Target, an EF-hand domain-containing protein from Bacteria: MSTAAFAKDLDPASLAMLKDNFVKADKDADGKLTHAECNAGMPRIARGFDKIDSQKKGYITLDEILAFVASR
Starting antibody Fv, heavy chain then light chain: VH: EVQLVESGGDLVKPGGSLKLSCAASGFTFSNYYMSWVRQTPDKRLEWVATINDDGSSTYYPDTVKGRFTISRDNAKNTLYLQMSSLKSEDTAMYYCTRMDTEFKGYDGAFDYWGQGTSVTVSS VL: NIMMTQSPSSLAVSAGEKVTMNCKSSQSLLDVFTEENALAWYQQKPGQSPKLLIYWASTRQSGVPDRFTGSGSGTDFTLTISSVQTEDLAVYYCHQNKPLMRPTFGGGTKLEIK

A model of the two together, with the target as the first chain:
């Protein structure tokens, strides 16, 4: 299942909230949340930060969050 | 002591409007997402609306979207629900609720509830 | 939407008895970020608003007596009251708060004291 197809199966309000929270947490608007930004703005998702950032890049993207949820 | 006190519930006719208020105290209101949850006469509980901490984002289920508006005034520690185009199925006790800060969103538990304010929509 | 089904719809017991009530979800409530089950229990006494009892399926909210125990995982959850007191007369609701899903409640279990 593609990330885009999975996103269409989610609750629209919940998905909108995820996107809004990501944008607010992403202080430099580069589409990448550091662990610190995620802890501050998306603490529930930050609990899984290391699992989402499996390649240890030091940041996560919205697409990676959605792909992580879809793969589980 | 966390306190949430709702007011503004009334008897209104279908198609009418009503604005509910919730006065908050005992916590830093501006740090919390807030929600409205209603209880219909059959005792079922339904989520109605959520607003983020600074009021910049609001979220609704399809059943009320476009008819209800949640808002907040953080300077007054007050949450609001403006209801319009009211229908008989909107008859319920309306509760102001606080969202658990650990979750920062409508997907947290509702850790404190007010006493409720009653809305009846009847011809 | 995740459907939440509670059983039984009502029951009556004598004070001091053990009570078990169930909540079943149409999907797993495992939160993949926290690895907790996203399930809460609320108590609503007559004429009062709901009060949070249990979150994360088994964690008691501050001030909740030890006789209240939440258990279960995945799709099947249980609230147990080990020795029912007269003040436990209430309707009990389960609530799922799984990330990215619309919050939904069970229909409630009414506990009466004989």
């Amino acid at each position: 299942m593609s990330t885009a197809a999975f996103a269409k199966d989610l609750d629209p309000a919940s998905l909108a909230m995820l996107k809004d929270n990501f944008v607010k947490a992403d202080k430099d608007a580069d589409g990448k949340l550091t662990h610190a930004e995620c802890n501050a703005g998306m603490p529930r998702i930050a609990r899984g930060f290391d699992k989402i950032d499996s390649q240890k890049k030091g940041y996560i993207t919205l697409d990676e969050i959605l792909a992580f949820v879809a793969s589980r | 002591e966390v306190q949430l006190v709702e007011s503004g519930g009334d008897l209104v006719k279908p198609g009418g409007s009503l604005k509910l208020s919730c006065a908050a105290s005992g916590f830093t209101f501006s740090n919390y997402y807030m929600s409205w949850v209603r209880q219909t006469p059959d005792k079922r509980l339904e989520w109605v609306a959520t607003i983020n901490d600074d009021g910049s984002s609001t979220y609704y289920p399809d059943t009320v979207k476009g008819r209800f508006t949640i808002s907040r005034d953080n300077a007054k520690n007050t949450l609001y629900l403006q209801m319009s185009s009211l229908k008989s199925e909107d008859t319920a006790m309306y509760y102001c609720t606080r969202m658990d800060t650990e979750f920062k969103g409508y997907d947290g538990a509702f850790d404190y509830w007010g006493q409720g304010t009653s809305v009846t929509v009847s011809s | 939407n995740i459907m939440m089904t509670q059983s039984p719809s009502s029951l009556a017991v004598s004070a001091g008895e053990k009570v078990t009530m169930n909540c079943k979800s149409s999907q797993s409530l495992l939160d993949v970020f926290t690895e907790e089950n996203a399930l809460a229990w609320y108590q609503q006494k007559p004429g009062q608003s709901p009060k949070l009892l249990i979150y994360w399926a088994s964690t008691r909210q501050s001030g909740v007596p030890d006789r209240f125990t939440g258990s279960g995982s995945g799709t099947d959850f249980t609230l147990t009251i080990s020795s029912v007191q007269t003040e436990d007369l209430a309707v009990y609701y389960c609530h799922q708060n799984k990330p990215l899903m619309r919050p939904t409640f069970g229909g409630g279990t009414k506990l009466e004291i004989k």

The EF-hand is a helix-loop-helix motif best known for binding calcium. Structures and outcomes alike were computed, not measured: each effect reported here reflects how favorable a modelled interface looked, and whether any of these antibodies really binds is unknown. Residues are numbered sequentially along each chain shown.

The site lay mostly on helices and mixed two kinds of surface. One was nonpolar, including L10, A13, A16, M17, L18, I45, I52, I65, F68 and V69. The other was charged: K24, R44, R47 and K51 were positive, while D9, D11 and D20 were negative.

The starting antibody addressed both. Heavy-chain Y59 packed on A13, A16 and M17 and hydrogen-bonded to D20, while heavy-chain D53 and D54 formed salt bridges with K24. Light-chain F33 packed among I45, I52, I65, F68 and V69, and light-chain L100 packed on L10, L18 and V69. Light-chain D31 and heavy-chain D107 both paired with R44, and light-chain E35 paired with K51. This antibody was the first baseline, the design against which a variant is judged; a variant that beat it took its place.

The first variant carried one substitution, Y to A at heavy-chain position 106, in CDR-H3. It came out ahead in the prediction and became the baseline. Y106 had packed on M17, whereas A106 made only slight contact with S14 and M17. The lost packing does not explain the gain; perhaps the bulky aromatic ring had fitted poorly there.

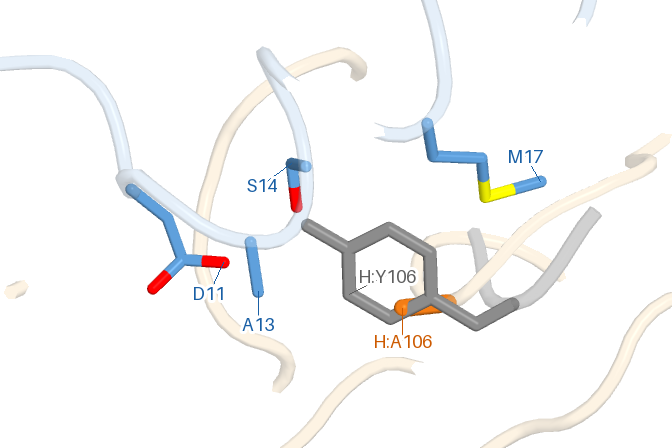
Heavy-chain Y to A at position 106, with the old side chain in gray, the new one in orange and target residues D11, A13, S14 and M17 in blue. In every panel, a dashed line is a polar contact in that particular model; the text follows the consensus of the predictions, so the two can differ.

The next variant combined S to N at heavy-chain position 57, in CDR-H2, with L to I at light-chain position 100, in CDR-L3. It fell far behind in the prediction, and the baseline stayed. Before, S57 had hydrogen-bonded to D20, and L100 had packed on L10, L18 and V69 while its backbone bonded to that of D11. The variant gave no reliable modelled complex, so there were no new contacts to compare, and the two substitutions cannot be told apart.

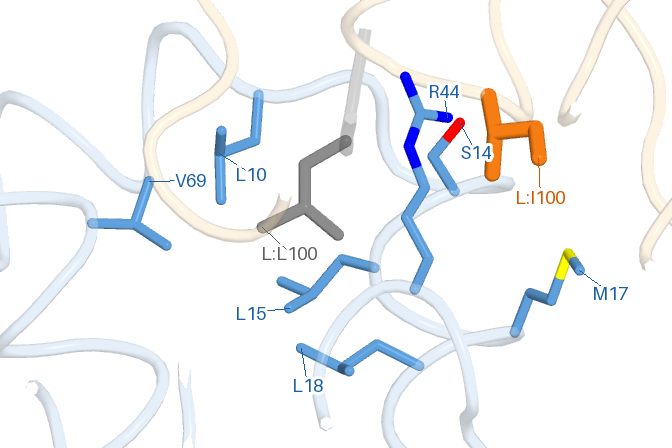
Light-chain L to I at position 100, laid onto the earlier design's pose, near L10, S14, L15, M17, L18, R44 and V69.

Two substitutions came together again: A to I at heavy-chain position 106 and N to Y at light-chain position 97, in CDR-L3. The pair was computed to be favorable, and both were carried forward. I106 packed on A13, S14 and M17, where A106 had barely reached. Y97 kept the hydrogen bond from its backbone to R44. Elsewhere, the backbone of heavy-chain K104 now bonded to N21, and light-chain E36 formed a salt bridge with R47. A nonpolar side chain suits A13 and M17, which may have helped, but the credit belongs to the pair.

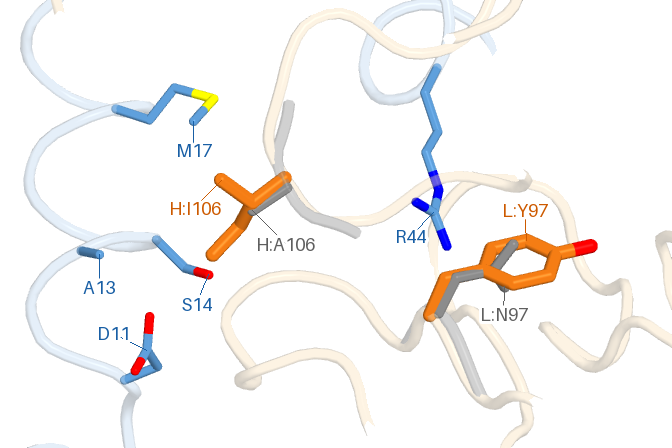
Heavy-chain A to I at position 106 and light-chain N to Y at position 97, with A13, S14, M17, R44 and D11.

G to R at heavy-chain position 105, in CDR-H3, came out behind in the prediction and was dropped. G105 had touched M17 lightly; R105 held no lasting contact with the target. Its neighbors suffered too, as K104 lost its backbone bond to N21 and I106 its packing on A13 and S14. A likely reason is that a large, charged side chain was hard to accommodate beside a nonpolar patch.

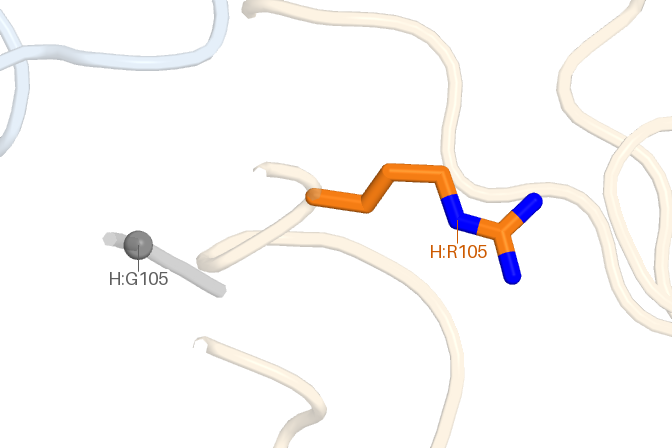
Heavy-chain G to R at position 105, with the old binder laid onto the new pose and no target residue close enough to be drawn.

Another double variant paired F to Q at heavy-chain position 103 with D to E at light-chain position 31, in CDR-L1. It was computed to be strongly unfavorable, so the baseline held. Q103 grazed R44 much as F103 had. D31, however, had formed a salt bridge with R44, and E31 formed none. Both acids are negative, so charge alone was evidently not enough; the longer side chain may have fitted less well. Still, neither substitution was tested alone.

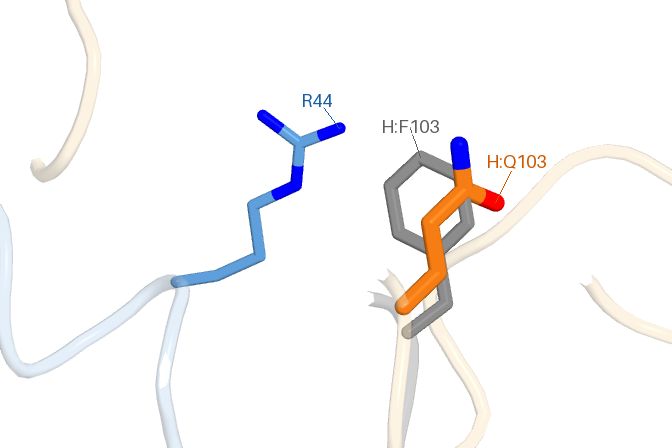
Heavy-chain F to Q at position 103, beside target residue R44.

D to F at heavy-chain position 107, also in CDR-H3, came out ahead in the prediction and entered the baseline. D107 had made a salt bridge with R44. F107 gave that up, kept the backbone hydrogen bond to R44, and packed on A13, S14 and M17. Nearby, I106 moved off A13 and S14 and onto L18, while heavy-chain T50 gained packing on M17. The likeliest reason is that added nonpolar contact outweighed the lost charge pair.

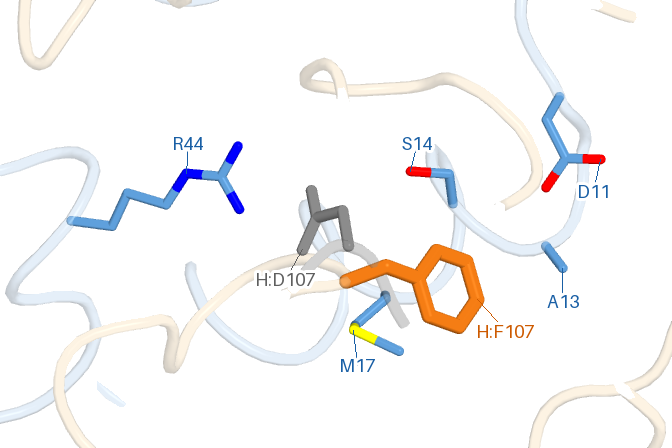
Heavy-chain D to F at position 107, with D11, A13, S14, M17 and R44.

With E to D at light-chain position 36, in CDR-L1, the prediction hardly moved, and the baseline was kept. E36 had paired with R47, and D36 did the same. Either acid supplies the negative charge that an arginine favors.

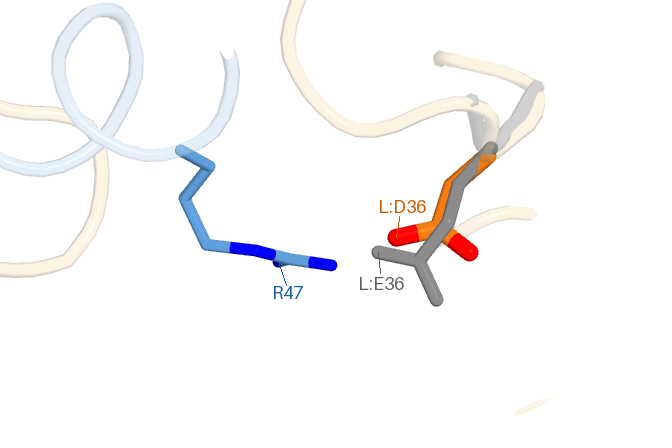
Light-chain E to D at position 36, facing R47.

K to M at heavy-chain position 104 was computed to be neither favorable nor unfavorable, and K104 stayed. Both side chains packed on P43, though I106 lost its contact with L18. The lysine's charge was apparently not needed here.

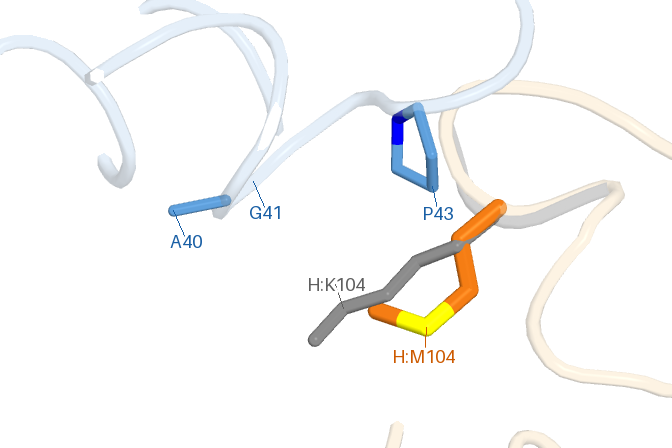
Heavy-chain K to M at position 104, near A40, G41 and P43.

M to Y at light-chain position 101, in CDR-L3, also left the prediction about level, and the baseline did not change. M101 had only brushed D9, D11 and S14, while Y101 hydrogen-bonded to D9. The new polar contact brought no clear predicted benefit.

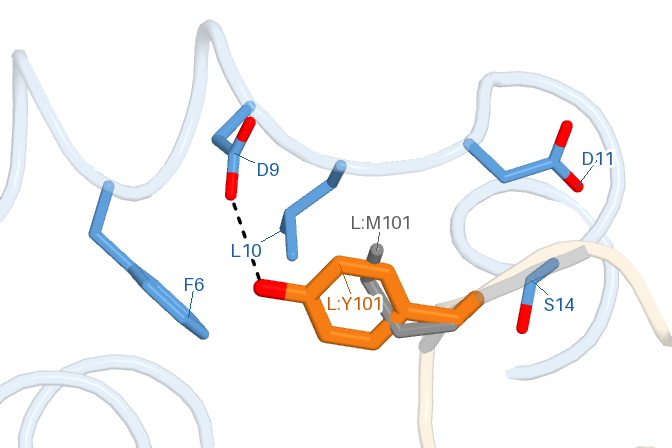
Light-chain M to Y at position 101, with F6, D9, L10, D11 and S14.

A to Y at light-chain position 38, at the end of CDR-L1, came out far behind in the prediction and was rejected. A38 had lightly touched R44; Y38 had no stable contact with the target. Packing was also lost between K104 and P43, F107 and A13, and light-chain V32 and F68, despite a few gains elsewhere. The much larger side chain probably disturbed its surroundings.

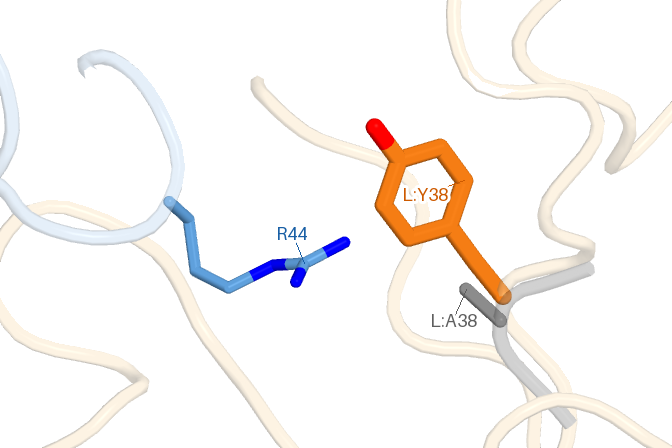
Light-chain A to Y at position 38, near R44.

L to Q at light-chain position 100 was computed to be highly unfavorable, and L100 remained. It had packed on L10, L18 and V69, with backbone hydrogen bonds to D11 and S14. Q100 kept L10, V69 and the D11 bond but lost L18 and the S14 bond. A polar side chain is a poor match for a pocket lined by leucine and valine.

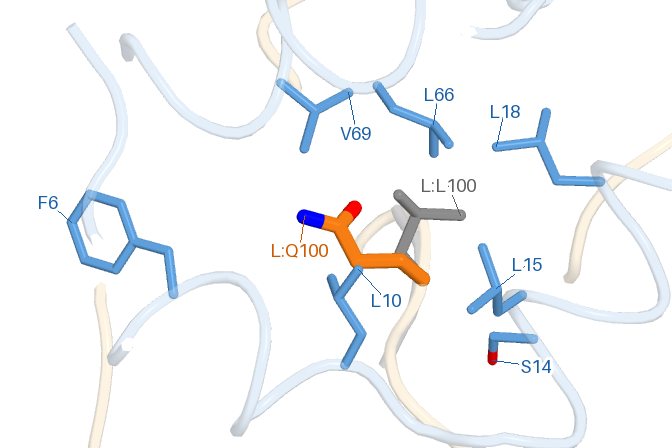
Light-chain L to Q at position 100, among F6, L10, S14, L15, L18, L66 and V69.

G to N at heavy-chain position 108 came out behind in the prediction, leaving the baseline in place. Both residues touched R44 only slightly, so the direct contact explains little. The changes lay around it: K104 lost P43, I106 lost L18 and F107 lost A13. Adding a side chain where glycine has none may have shifted the loop.

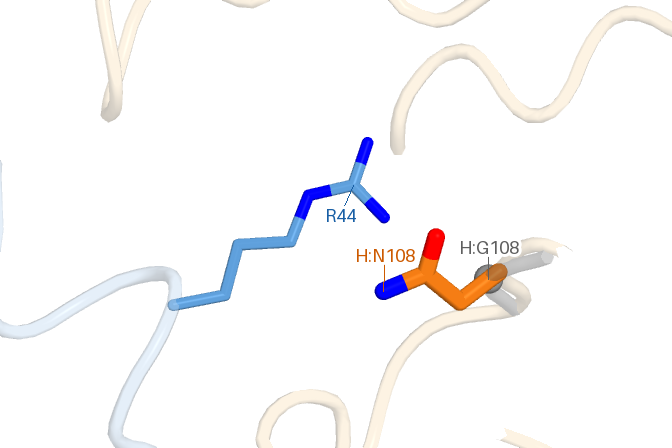
Heavy-chain G to N at position 108, near R44.

The next variant joined E to D at light-chain position 36 with P to Q at light-chain position 99. It dropped far behind in the prediction and was not kept. D36 again paired with R47, and that substitution alone had made little difference, so suspicion falls on P99Q. P99 had lightly touched R44, while Q99 made no steady contact. Heavy-chain Y59 also lost its packing on A16 and its hydrogen bond to D20. Proline is rigid and glutamine flexible, which may have mattered.

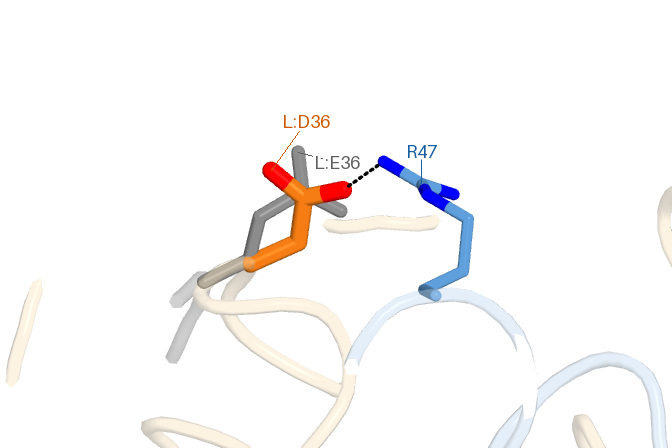
Light-chain E to D at position 36, beside R47, from the variant that also carried P to Q at position 99.

T to I at light-chain position 34 was computed to be unfavorable, and T34 was retained. I34 packed on both R44 and R47, where T34 had packed on R47 alone. Yet E36 lost its salt bridge with R47, and heavy-chain S57 its hydrogen bond to D20. Extra nonpolar contact with arginines was probably a poor exchange for a charge pair.

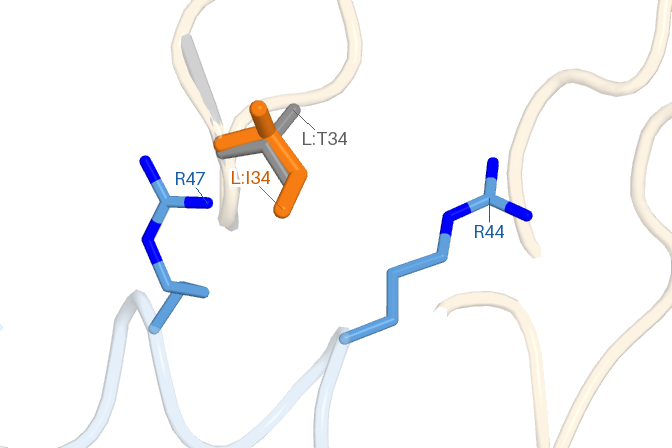
Light-chain T to I at position 34, with R44 and R47.

F to P at heavy-chain position 107 was about even with the baseline, which stayed as it was. P107 kept the packing on M17 and the backbone hydrogen bond to R44 but lost A13 and S14. Y59 lost its bond to D20, while heavy-chain N52 gained one to N21. Both side chains are nonpolar, so an aromatic ring seems not to be essential here.

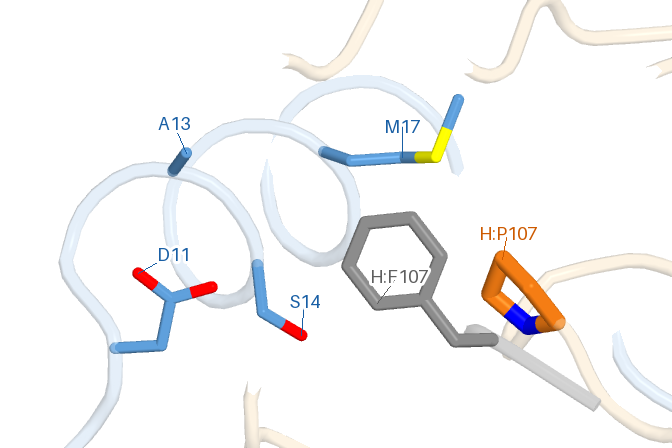
Heavy-chain F to P at position 107, with D11, A13, S14 and M17.

N to L at heavy-chain position 52, in CDR-H2, made no real difference in the prediction, and N52 was kept. N52 had barely met K24; L52 packed on M17 instead. That nonpolar contact was reasonable chemistry, but M17 was already well covered by other residues.

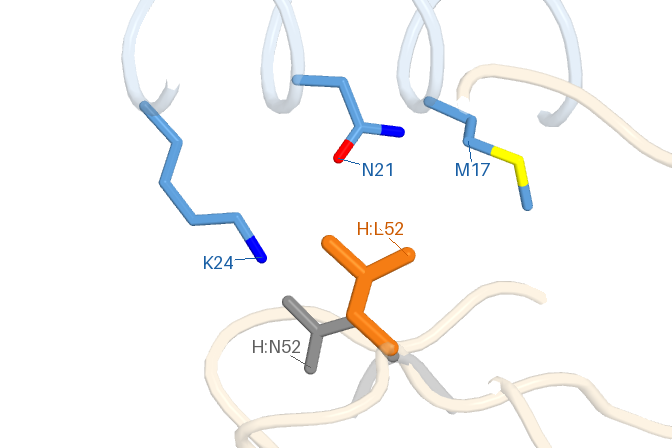
Heavy-chain N to L at position 52, with M17, N21 and K24.

T to F at heavy-chain position 50 likewise scored on a par with the baseline and was not adopted. Both side chains packed on M17, and the larger ring added no further target residue of its own.

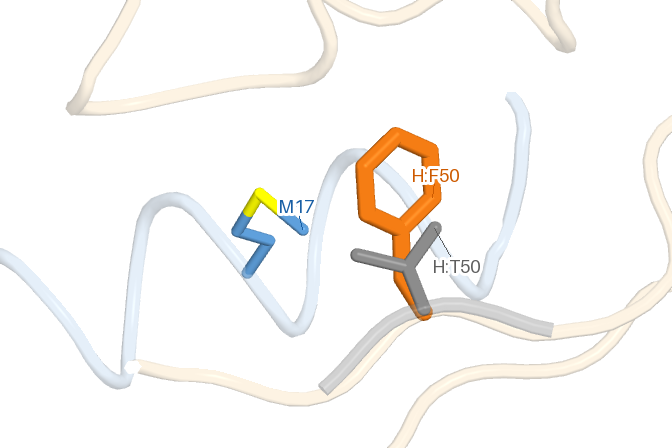
Heavy-chain T to F at position 50, facing M17.

The best design was therefore the baseline set by D to F at heavy-chain position 107. It differed from the starting antibody by Y to I at heavy-chain 106, D to F at heavy-chain 107 and N to Y at light-chain 97, and it came out far ahead of that antibody in the prediction.

Final design, heavy chain then light chain: VH: EVQLVESGGDLVKPGGSLKLSCAASGFTFSNYYMSWVRQTPDKRLEWVATINDDGSSTYYPDTVKGRFTISRDNAKNTLYLQMSSLKSEDTAMYYCTRMDTEFKGIFGAFDYWGQGTSVTVSS VL: NIMMTQSPSSLAVSAGEKVTMNCKSSQSLLDVFTEENALAWYQQKPGQSPKLLIYWASTRQSGVPDRFTGSGSGTDFTLTISSVQTEDLAVYYCHQYKPLMRPTFGGGTKLEIK

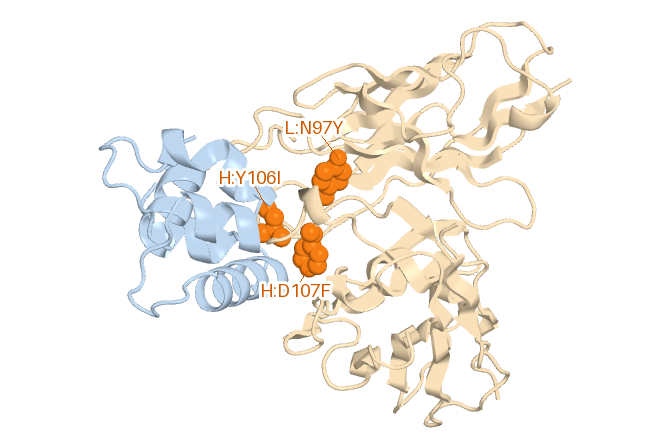
The whole final complex, with the target in pale blue, the binder in pale orange and the side chains that differ from the start as orange spheres.

What did the predictions favor against this target? Over the patch around A13, M17 and L18, they favored nonpolar side chains from CDR-H3. At heavy-chain 107, F beat D, and P did about as well as F. At heavy-chain 106, A beat Y, and I then did better still, though it arrived together with light-chain Y97. On the light chain, L100 belonged against L10, L18 and V69: Q there was strongly unfavorable, and I failed too, but only alongside another substitution.

The positive residues called for acids. Light-chain position 36 accepted either E or D opposite R47. Light-chain D31 faced R44, and E may be a poor replacement, though that test was shared with F103Q. Heavy-chain D53 and D54 opposite K24, light-chain E35 opposite K51, and light-chain F33 in its nonpolar pocket were never substituted, so their value is inferred from contacts alone.

The predictions warned against bulk at light-chain A38 and against adding side chains at heavy-chain G105 and G108. They also favored keeping light-chain T34 and, probably, P99. Heavy-chain positions 50, 52 and 104 and light-chain 101 tolerated the single changes tried, so they offer freedom more than gain. The broader lesson is that a new contact is not automatically an improvement: it has to suit its surroundings without costing the contacts already in place.